# Substitutions in an antibody Fv against a bacterial nuclear transport factor 2 family protein

The target is a bacterial protein of the nuclear transport factor 2 family: MILRDWVNSLFAAIDRQDAAAFAAFLAEDARFAFGNLPAVAGRDAIREFVAGFFASIRAVSHSVPDAWQSGDALTCRGEVTYTRHDGSTLTVPFANVLLMAGDRVRDYRIYADTSALYAAQ

The starting Fv, numbered sequentially along each chain: VH: EVKLVESGGGLVQPGGSLRLACATSGFTYGGSLSSWVRQPPGKALEWLGFIRNKNNDGTTEYSASVKGRFTISRDNSQSSLYLQMNTLRAEDSATYYCARRVWLGMQYREYWGQGTLVTVSA VL: DIVMTQSPSSLAVSAGEKVTMNCKSSQSLSPSEDEVQYLAWYQQKPGQSPKLLIYWSLFRASGVPDRFTGSGSGTDFALTISSVQAEDLAVYYCKQSYKGSTFGGGTKLEIK

Predicted complex (target, then binder):
Amino acid sequence: MILRDWVNSLFAAIDRQDAAAFAAFLAEDARFAFGNLPAVAGRDAIREFVAGFFASIRAVSHSVPDAWQSGDALTCRGEVTYTRHDGSTLTVPFANVLLMAGDRVRDYRIYADTSALYAAQ
Amino acid sequence: EVKLVESGGGLVQPGGSLRLACATSGFTYGGSLSSWVRQPPGKALEWLGFIRNKNNDGTTEYSASVKGRFTISRDNSQSSLYLQMNTLRAEDSATYYCARRVWLGMQYREYWGQGTLVTVSA
Amino acid sequence: DIVMTQSPSSLAVSAGEKVTMNCKSSQSLSPSEDEVQYLAWYQQKPGQSPKLLIYWSLFRASGVPDRFTGSGSGTDFALTISSVQAEDLAVYYCKQSYKGSTFGGGTKLEIK
């Protein structure tokens, strides 16, 4: 599969808020880390975590102009726009570093500052 | 601001029935579980059961101490949670709390009501 | 049923001290030690409803100060308060949510 097609498929699953489709990209023993939070380990626990996040927002949209792969490391970057349930938005830059095991992600690390997403809560 | 308020507590005789309600004001998204927990005076917390959010299949689970006697339900809007208590016993006397677990971004929070007192006494 | 045992039943410390309290389950709270541990910690101040502090053994709930940390896996878990404040006077409960849910008996923390 071409790298761009794979990246587009991943973010299409995320942007339609499909936690099951997202989890299908993961190895069974995958780890998922967002910023400074402890890693969430296990595909089922990651799906639950991601589904909870999707429910807390109205919509999400990624723009991912850049992606690279070197060996088992896949890196991508761009911008993500979150739509809150009140209709307001937050756009932040992001980067992902993904460590691959075959066709699946074993280590999914997200670098983004989403502190403003619920700061006024 | 999210607030949970329990109601329906009071004095009831053994063998009786009581229906508790938990009203939520201040709308939240990202809910995953709603629970009932009780605490007899001066005693530890006791989980009674939960109902999963519709996004997580909407199923219920109960502790062995109340299974078959207590039923958890909610309305379609998920703004109200209920506990139907049947065949009440003296050991069911406690403060009853409702709680809702909600994802807020990448962390979750639980909201708890102030509790409603149930006294089962002859 | 999974039995949750907390120790000590009570303790008293001076403000600013580090405190660790323990919770032991009768069986593992996860399919494996490498996966999420279904253990939570709650604080109940006198006359108040419980408040969630820690979930999945390690994760701080929204709005909880960073002096509260959770640790442990399998059957052995701990809550640590790095520098106890006067407002930390409470009973602390652990709860498993791996199979149904079960609270421990609680640990009462007093400030000298």
């Amino acid at each position: 599969m071409i790298l761009r097609d794979w990246v587009n498929s991943l973010f299409a699953a995320i942007d339609r808020q499909d936690a099951a489709a997202f989890a299908a990209f993961l190895a069974e023993d995958a780890r998922f880390a967002f910023g400074n939070l402890p890693a969430v380990a296990g595909r089922d626990a990651i799906r639950e975590f991601v589904a909870g996040f999707f429910a807390s927002i109205r919509a999400v949209s990624h723009s991912v102009p850049d992606a690279w792969q070197s060996g088992d490391a896949l890196t991508c970057r761009g911008e993500v726009t979150y739509t809150r349930h009140d209709g307001s938005t937050l756009t932040v830059p992001f980067a992902n570093v993904l460590l691959m095991a075959g066709d699946r992600v074993r280590d999914y690390r997200i670098y983004a500052d989403t502190s403003a997403l619920y700061a006024a809560q | 601001e999210v607030k949970l308020v329990e109601s329906g507590g009071g004095l009831v005789q053994p063998g009786g029935s009581l229906r508790l309600a938990c009203a939520t004001s201040g709308f939240t998204y990202g809910g995953s579980l709603s629970s009932w927990v009780r605490q007899p005076p001066g005693k530890a917390l006791e989980w009674l059961g939960f109902i999963r959010n519709k996004n997580n299949d909407g199923t219920t689970e109960y502790s062995a101490s109340v299974k078959g006697r207590f039923t958890i339900s909610r309305d379609n809007s998920q703004s109200s949670l209920y506990l139907q208590m049947n065949t009440l016993r003296a050991e069911d006397s406690a403060t009853y709390y409702c709680a809702r677990r909600v994802w807020l971004g990448m962390q979750y929070r639980e909201y708890w009501g102030q509790g409603t007192l149930v006294t089962v006494s002859a | 049923d999974i039995v949750m045992t907390q120790s000590p039943s009570s303790l008293a410390v001076s403000a600013g001290e580090k405190v660790t309290m323990n919770c032991k389950s009768s069986q593992s709270l996860s399919p494996s030690e490498d996966e999420v541990q279904y253990l939570a910690w709650y604080q109940q101040k006198p006359g108040q409803s419980p408040k969630l502090l820690i979930y999945w053994s390690l994760f701080r709930a929204s709005g909880v100060p960073d002096r509260f940390t959770g640790s442990g896996s399998g059957t052995d878990f701990a809550l640590t308060i790095s520098s106890v404040q006067a407002e930390d006077l409470a009973v602390y409960y652990c709860k498993q949510s791996y199979k149904g849910s079960t609270f421990g008996g609680g640990t009462k923390l007093e400030i000298k």

All structures and outcomes here are computed predictions, untested by experiment.

## Heavy G30N and L104F, light D34Y and F59Y

Would these substitutions hurt binding? Yes, they are predicted to. In the starting design, our first working design, heavy G30 makes a backbone hydrogen bond with target A55, and light F59 rests on target P38 and V40. Heavy L104 and light D34 only graze the target. Every replacement is larger, so crowding is possible, but the mutant has no reliable pose to inspect.

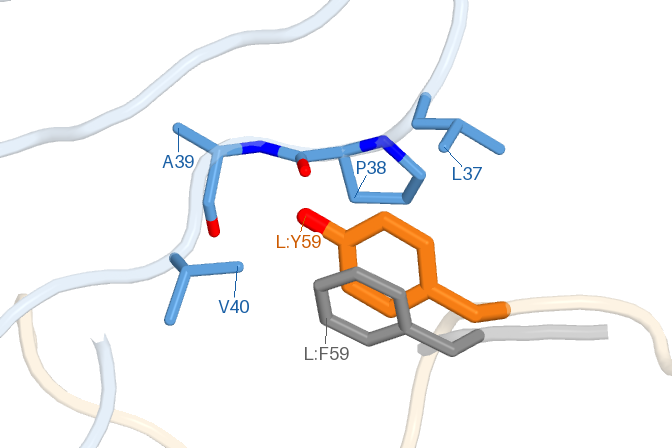
Light F59Y overlaid on the earlier pose near target L37, P38, A39 and V40, with the old side chain gray, the new orange and the target blue. Dashes in these pictures mark polar contacts in a single prediction; only those that persist from model to model count as bonds in the text.

## Heavy N55D, light E35D

Is this pair beneficial, detrimental or neutral? Detrimental, by prediction. Heavy N55 in CDR-H2 brushes target A55, while light E35 in CDR-L1 lies against target G42. One substitution adds a negative charge and the other shortens an acidic side chain. No dependable pose emerges, and we cannot tell which is responsible.

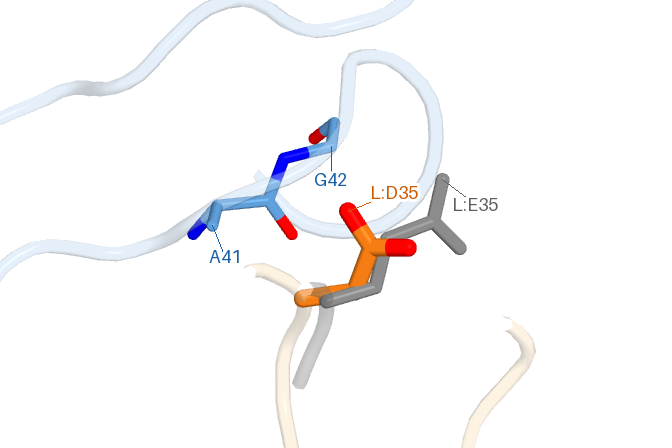
Light E35D overlaid on the earlier pose beside target A41 and G42.

## Heavy G30P

Should we anticipate weaker binding from heavy G30P? Yes, weaker binding is expected, and the pose becomes uncertain. Glycine allows backbone shapes that other residues resist, whereas proline is rigid and lacks an amide hydrogen. CDR-H1 may need that freedom to form its backbone bond with target A55.

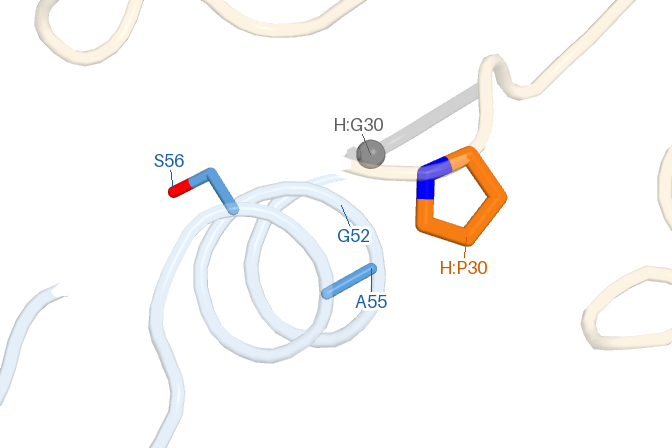
Heavy G30P overlaid on the earlier pose near target G52, A55 and S56.

## Heavy Y29G, R101L and L104Q, light D34G

Does this set harm the Fv's hold on the target? Yes, the prediction is worse, with no trustworthy pose. Heavy Y29G removes the ring lying on target H85, a plausible cost. But heavy R101 has no steady contact, heavy L104 only skims target Y118, and light D34 skims target R31 and A41, so their substitutions might act through loop shape.

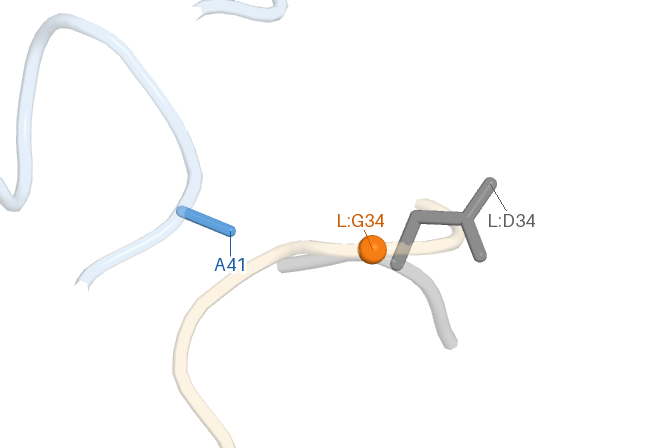
Light D34G overlaid on the earlier pose beside target A41.

## Light D34P and F59Y

Which word fits here: beneficial, detrimental or neutral? The prediction says detrimental, again without a settled pose. Proline constrains CDR-L1, and tyrosine adds a hydroxyl to the ring facing nonpolar target P38 and V40. Either could be unwelcome. Light F59Y has appeared in two poorer mutants, but never alone.

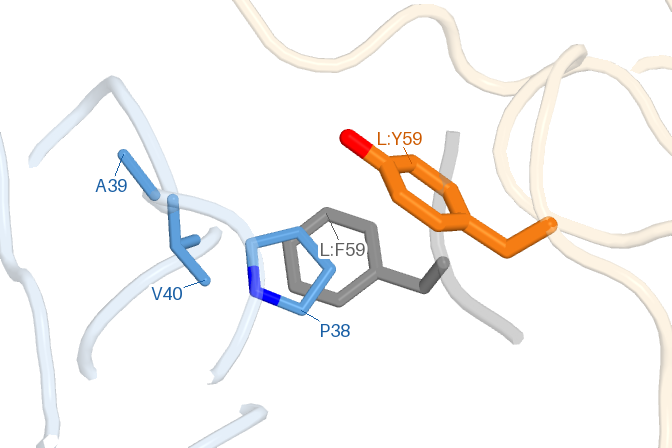
Light F59Y with target P38, A39 and V40.

## Heavy G105M

Would we expect heavy G105M to bind less well? No, comparable binding is predicted. The CDR-H3 glycine lightly touches target F53, S56 and Y118. Methionine settles against Y118, while neighboring heavy M106 gains that tyrosine and loses target F49. The gains and loss may cancel, and the working design stays.

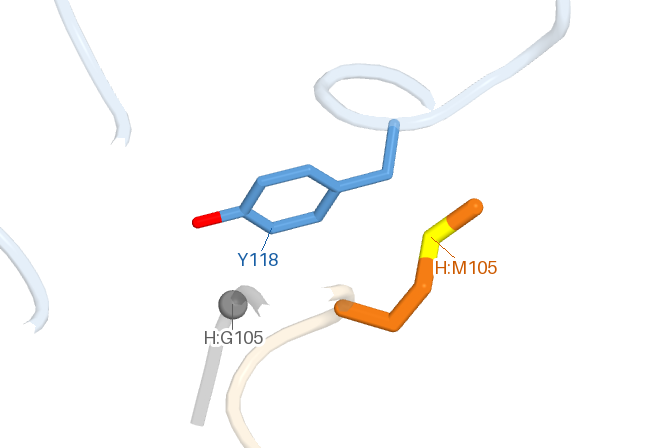
Heavy G105M beside target Y118, with the old binder overlaid on the new pose.

## Heavy N55Y and R101K, light V36I and F59L

Would binding suffer from these substitutions? Yes, it is predicted to, and no convincing pose remains. Light V36 sits against target V40 and A45 and hydrogen bonds to A41 through its backbone, so isoleucine might crowd it. Light F59L gives up an aromatic ring, heavy N55Y adds one, and heavy R101K keeps its charge. Their effects cannot be separated.

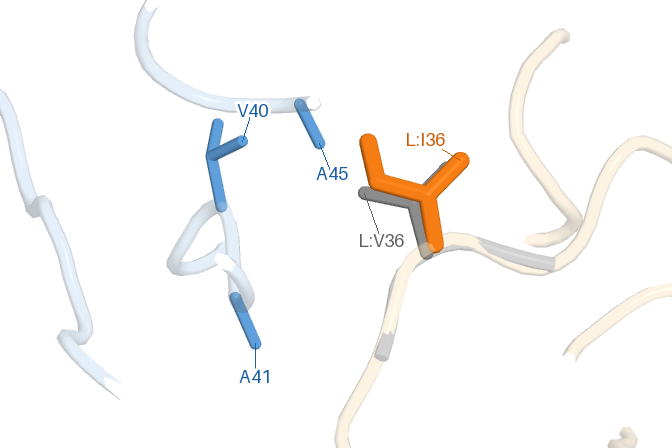
Light V36I overlaid on the earlier pose near target V40, A41 and A45.

## Heavy G105S

Would you call heavy G105S beneficial, detrimental or neutral? Neutral, as modelled. Serine meets target Y118, and heavy W103 picks up target F53 and S56. Heavy M106 again trades target F49 for Y118. This pose apparently tolerates both serine and methionine without profiting, and glycine stays.

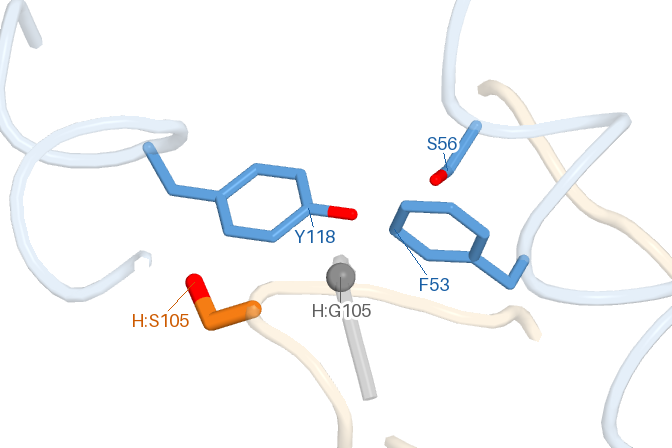
Heavy G105S with target F53, S56 and Y118.

## Light E35V

Is weaker binding anticipated for light E35V? No, far better binding is predicted. Where glutamate lay against target G42, valine nestles against target R31, A39 and A41, and the pose shifts. Light D34 now forms a salt bridge with R31, light S32 hydrogen bonds to it, and heavy N56 reaches target E48.

There are losses: light V36 leaves target A41 and A45, and light W56 leaves target V40. Still, a compact nonpolar side chain seems to suit the alanines and arginine's hydrocarbon stem better than an acid does. This becomes the working design.

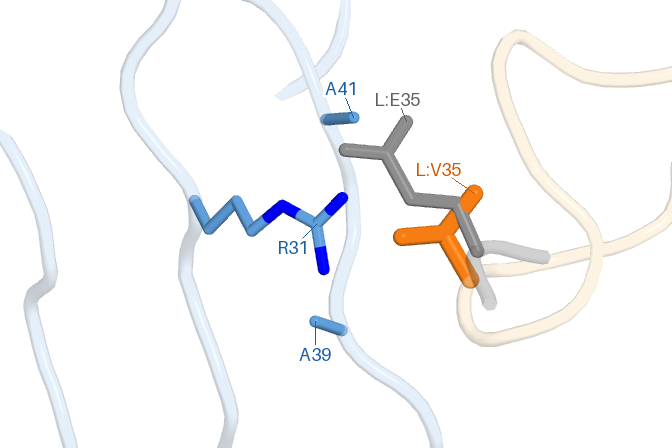
Light E35V with target R31, A39 and A41, the old binder overlaid on the new pose.

## Light D34W

Would light D34W hurt the interaction? Yes, it is predicted to hurt. Tryptophan only brushes target R31, losing the salt bridge, and light S32 loses its bond there too. Heavy N56 and G105 also lose contacts. New bonds from heavy N53 and N55 to the target backbone do not appear to compensate, suggesting that the charge pair matters in this pose.

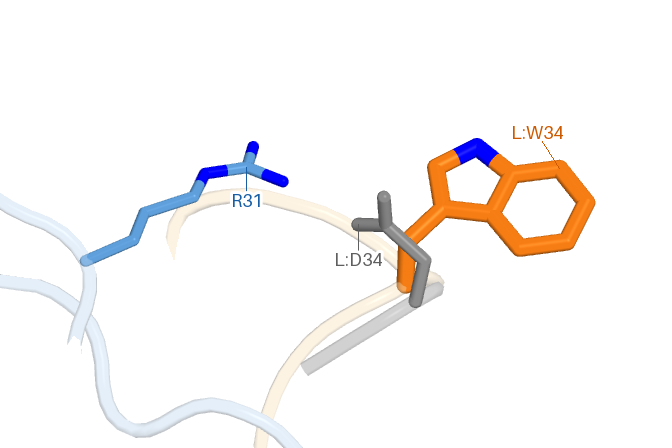
Light D34W beside target R31.

## Heavy S32D and L33T

Are these substitutions beneficial, detrimental or neutral? Beneficial, the prediction says. Neither CDR-H1 position steadily touches the target before or after, and heavy G105 even loses its hydrogen bond to target S56. The contacts do not explain the gain. Both substitutions join the working design.

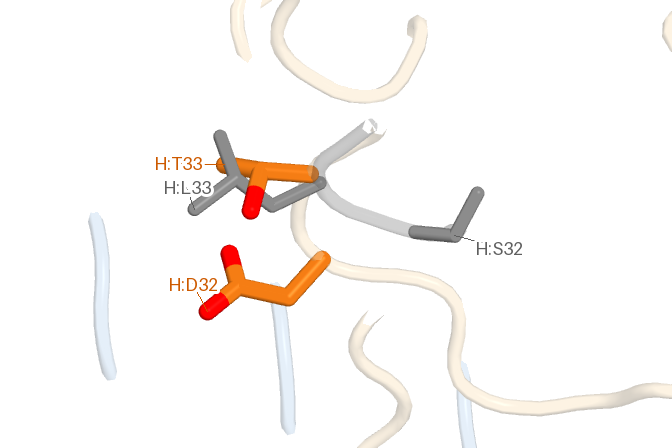
Heavy S32D and L33T, with no target residue close enough to draw.

## Heavy Y29F, light P31L, D34S and F59M

Should we expect this mutant to bind less well? Yes, weaker binding is anticipated. Heavy F29 keeps target H85 and adds S56, light L31 presses closer on target A41, and heavy G105 regains its bond. However, light D34S reduces the salt bridge with target R31 to a hydrogen bond, and light F59M loosens the contact with target P38. Those losses may outweigh the gains.

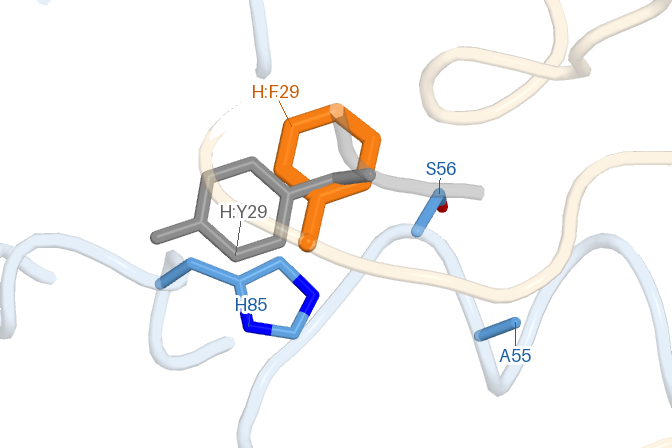
Heavy Y29F with target A55, S56 and H85.

## Heavy N55Q, N56L, G58E and M106L

Would these substitutions weaken binding? No, they are predicted to help. Heavy N55 only skimmed target A51 and A55, whereas the longer glutamine hydrogen bonds to the target backbone at Q17 and A19, and its own backbone bonds to target R47. Heavy L56 extends the contact with target E48 to R47 and A51. Heavy L106 keeps target F34 and L37 and adds F53, a greasy patch suited to leucine. Heavy E58 makes no steady contact.

Elsewhere, heavy R101 replaces heavy R52 in a salt bridge with target E48, heavy G105 and Q107 gain bonds to target S56 and Y118 respectively, and light S32 loses target R31. No substitution can take sole credit, and all four enter the working design.

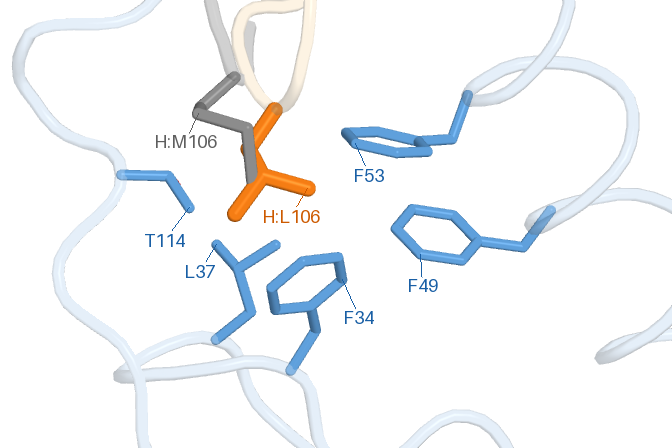
Heavy M106L with target F34, L37, F49, F53 and T114.

## Heavy L104I and G105E

Beneficial, detrimental or neutral: where does this pair fall? It is predicted to be detrimental. Heavy I104 loses leucine's contact with target Y118, and heavy E105 lies on that ring instead of bonding to target S56. Heavy W103 gains packing, but heavy L106 loses target L37, heavy Q55 loses target A19, and the bridge to target E48 reverts to heavy R52. Isoleucine's branching or glutamate's charge may unsettle CDR-H3.

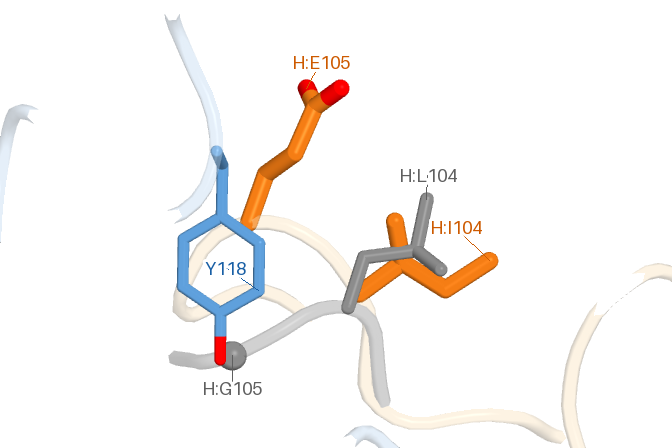
Heavy L104I and G105E near target Y118, with the old binder overlaid on the new pose.

## What this target wants

The best design carries light E35V and heavy S32D, L33T, N55Q, N56L, G58E and M106L. It has a confidently modelled interface and is predicted to bind far better than the start.

Its sequence: VH: EVKLVESGGGLVQPGGSLRLACATSGFTYGGDTSSWVRQPPGKALEWLGFIRNKQLDETTEYSASVKGRFTISRDNSQSSLYLQMNTLRAEDSATYYCARRVWLGLQYREYWGQGTLVTVSA VL: DIVMTQSPSSLAVSAGEKVTMNCKSSQSLSPSEDVVQYLAWYQQKPGQSPKLLIYWSLFRASGVPDRFTGSGSGTDFALTISSVQAEDLAVYYCKQSYKGSTFGGGTKLEIK

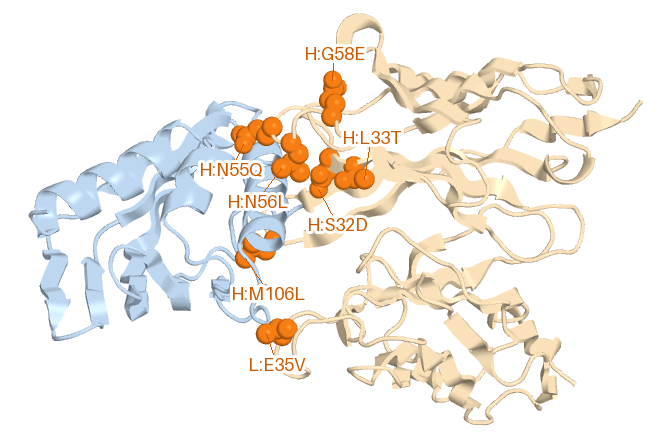
The final complex, with the target pale blue, the binder pale orange and side chains that differ from the start as orange spheres.

The predictions most clearly favor a compact nonpolar residue at light 35, against target R31, A39 and A41, beside an acid at light 34 that pairs with R31. They favor hydrophobic cover for target F34, L37, P38, V40, F49 and F53, shared among heavy W103 and L106 and light V36, W56 and F59. Heavy Y29 and L104 rest on target H85 and Y118.

The favored design also has a long amide at heavy 55 to reach the target backbone, leucine at heavy 56 along target R47, E48 and A51, and a positive charge at heavy 101 facing E48, though these were never tested singly.

The predictions argue against proline at heavy 30 and tryptophan at light 34 and, less conclusively, against replacing light F59 or heavy L104. Adding a side chain at heavy 105 brings no predicted benefit.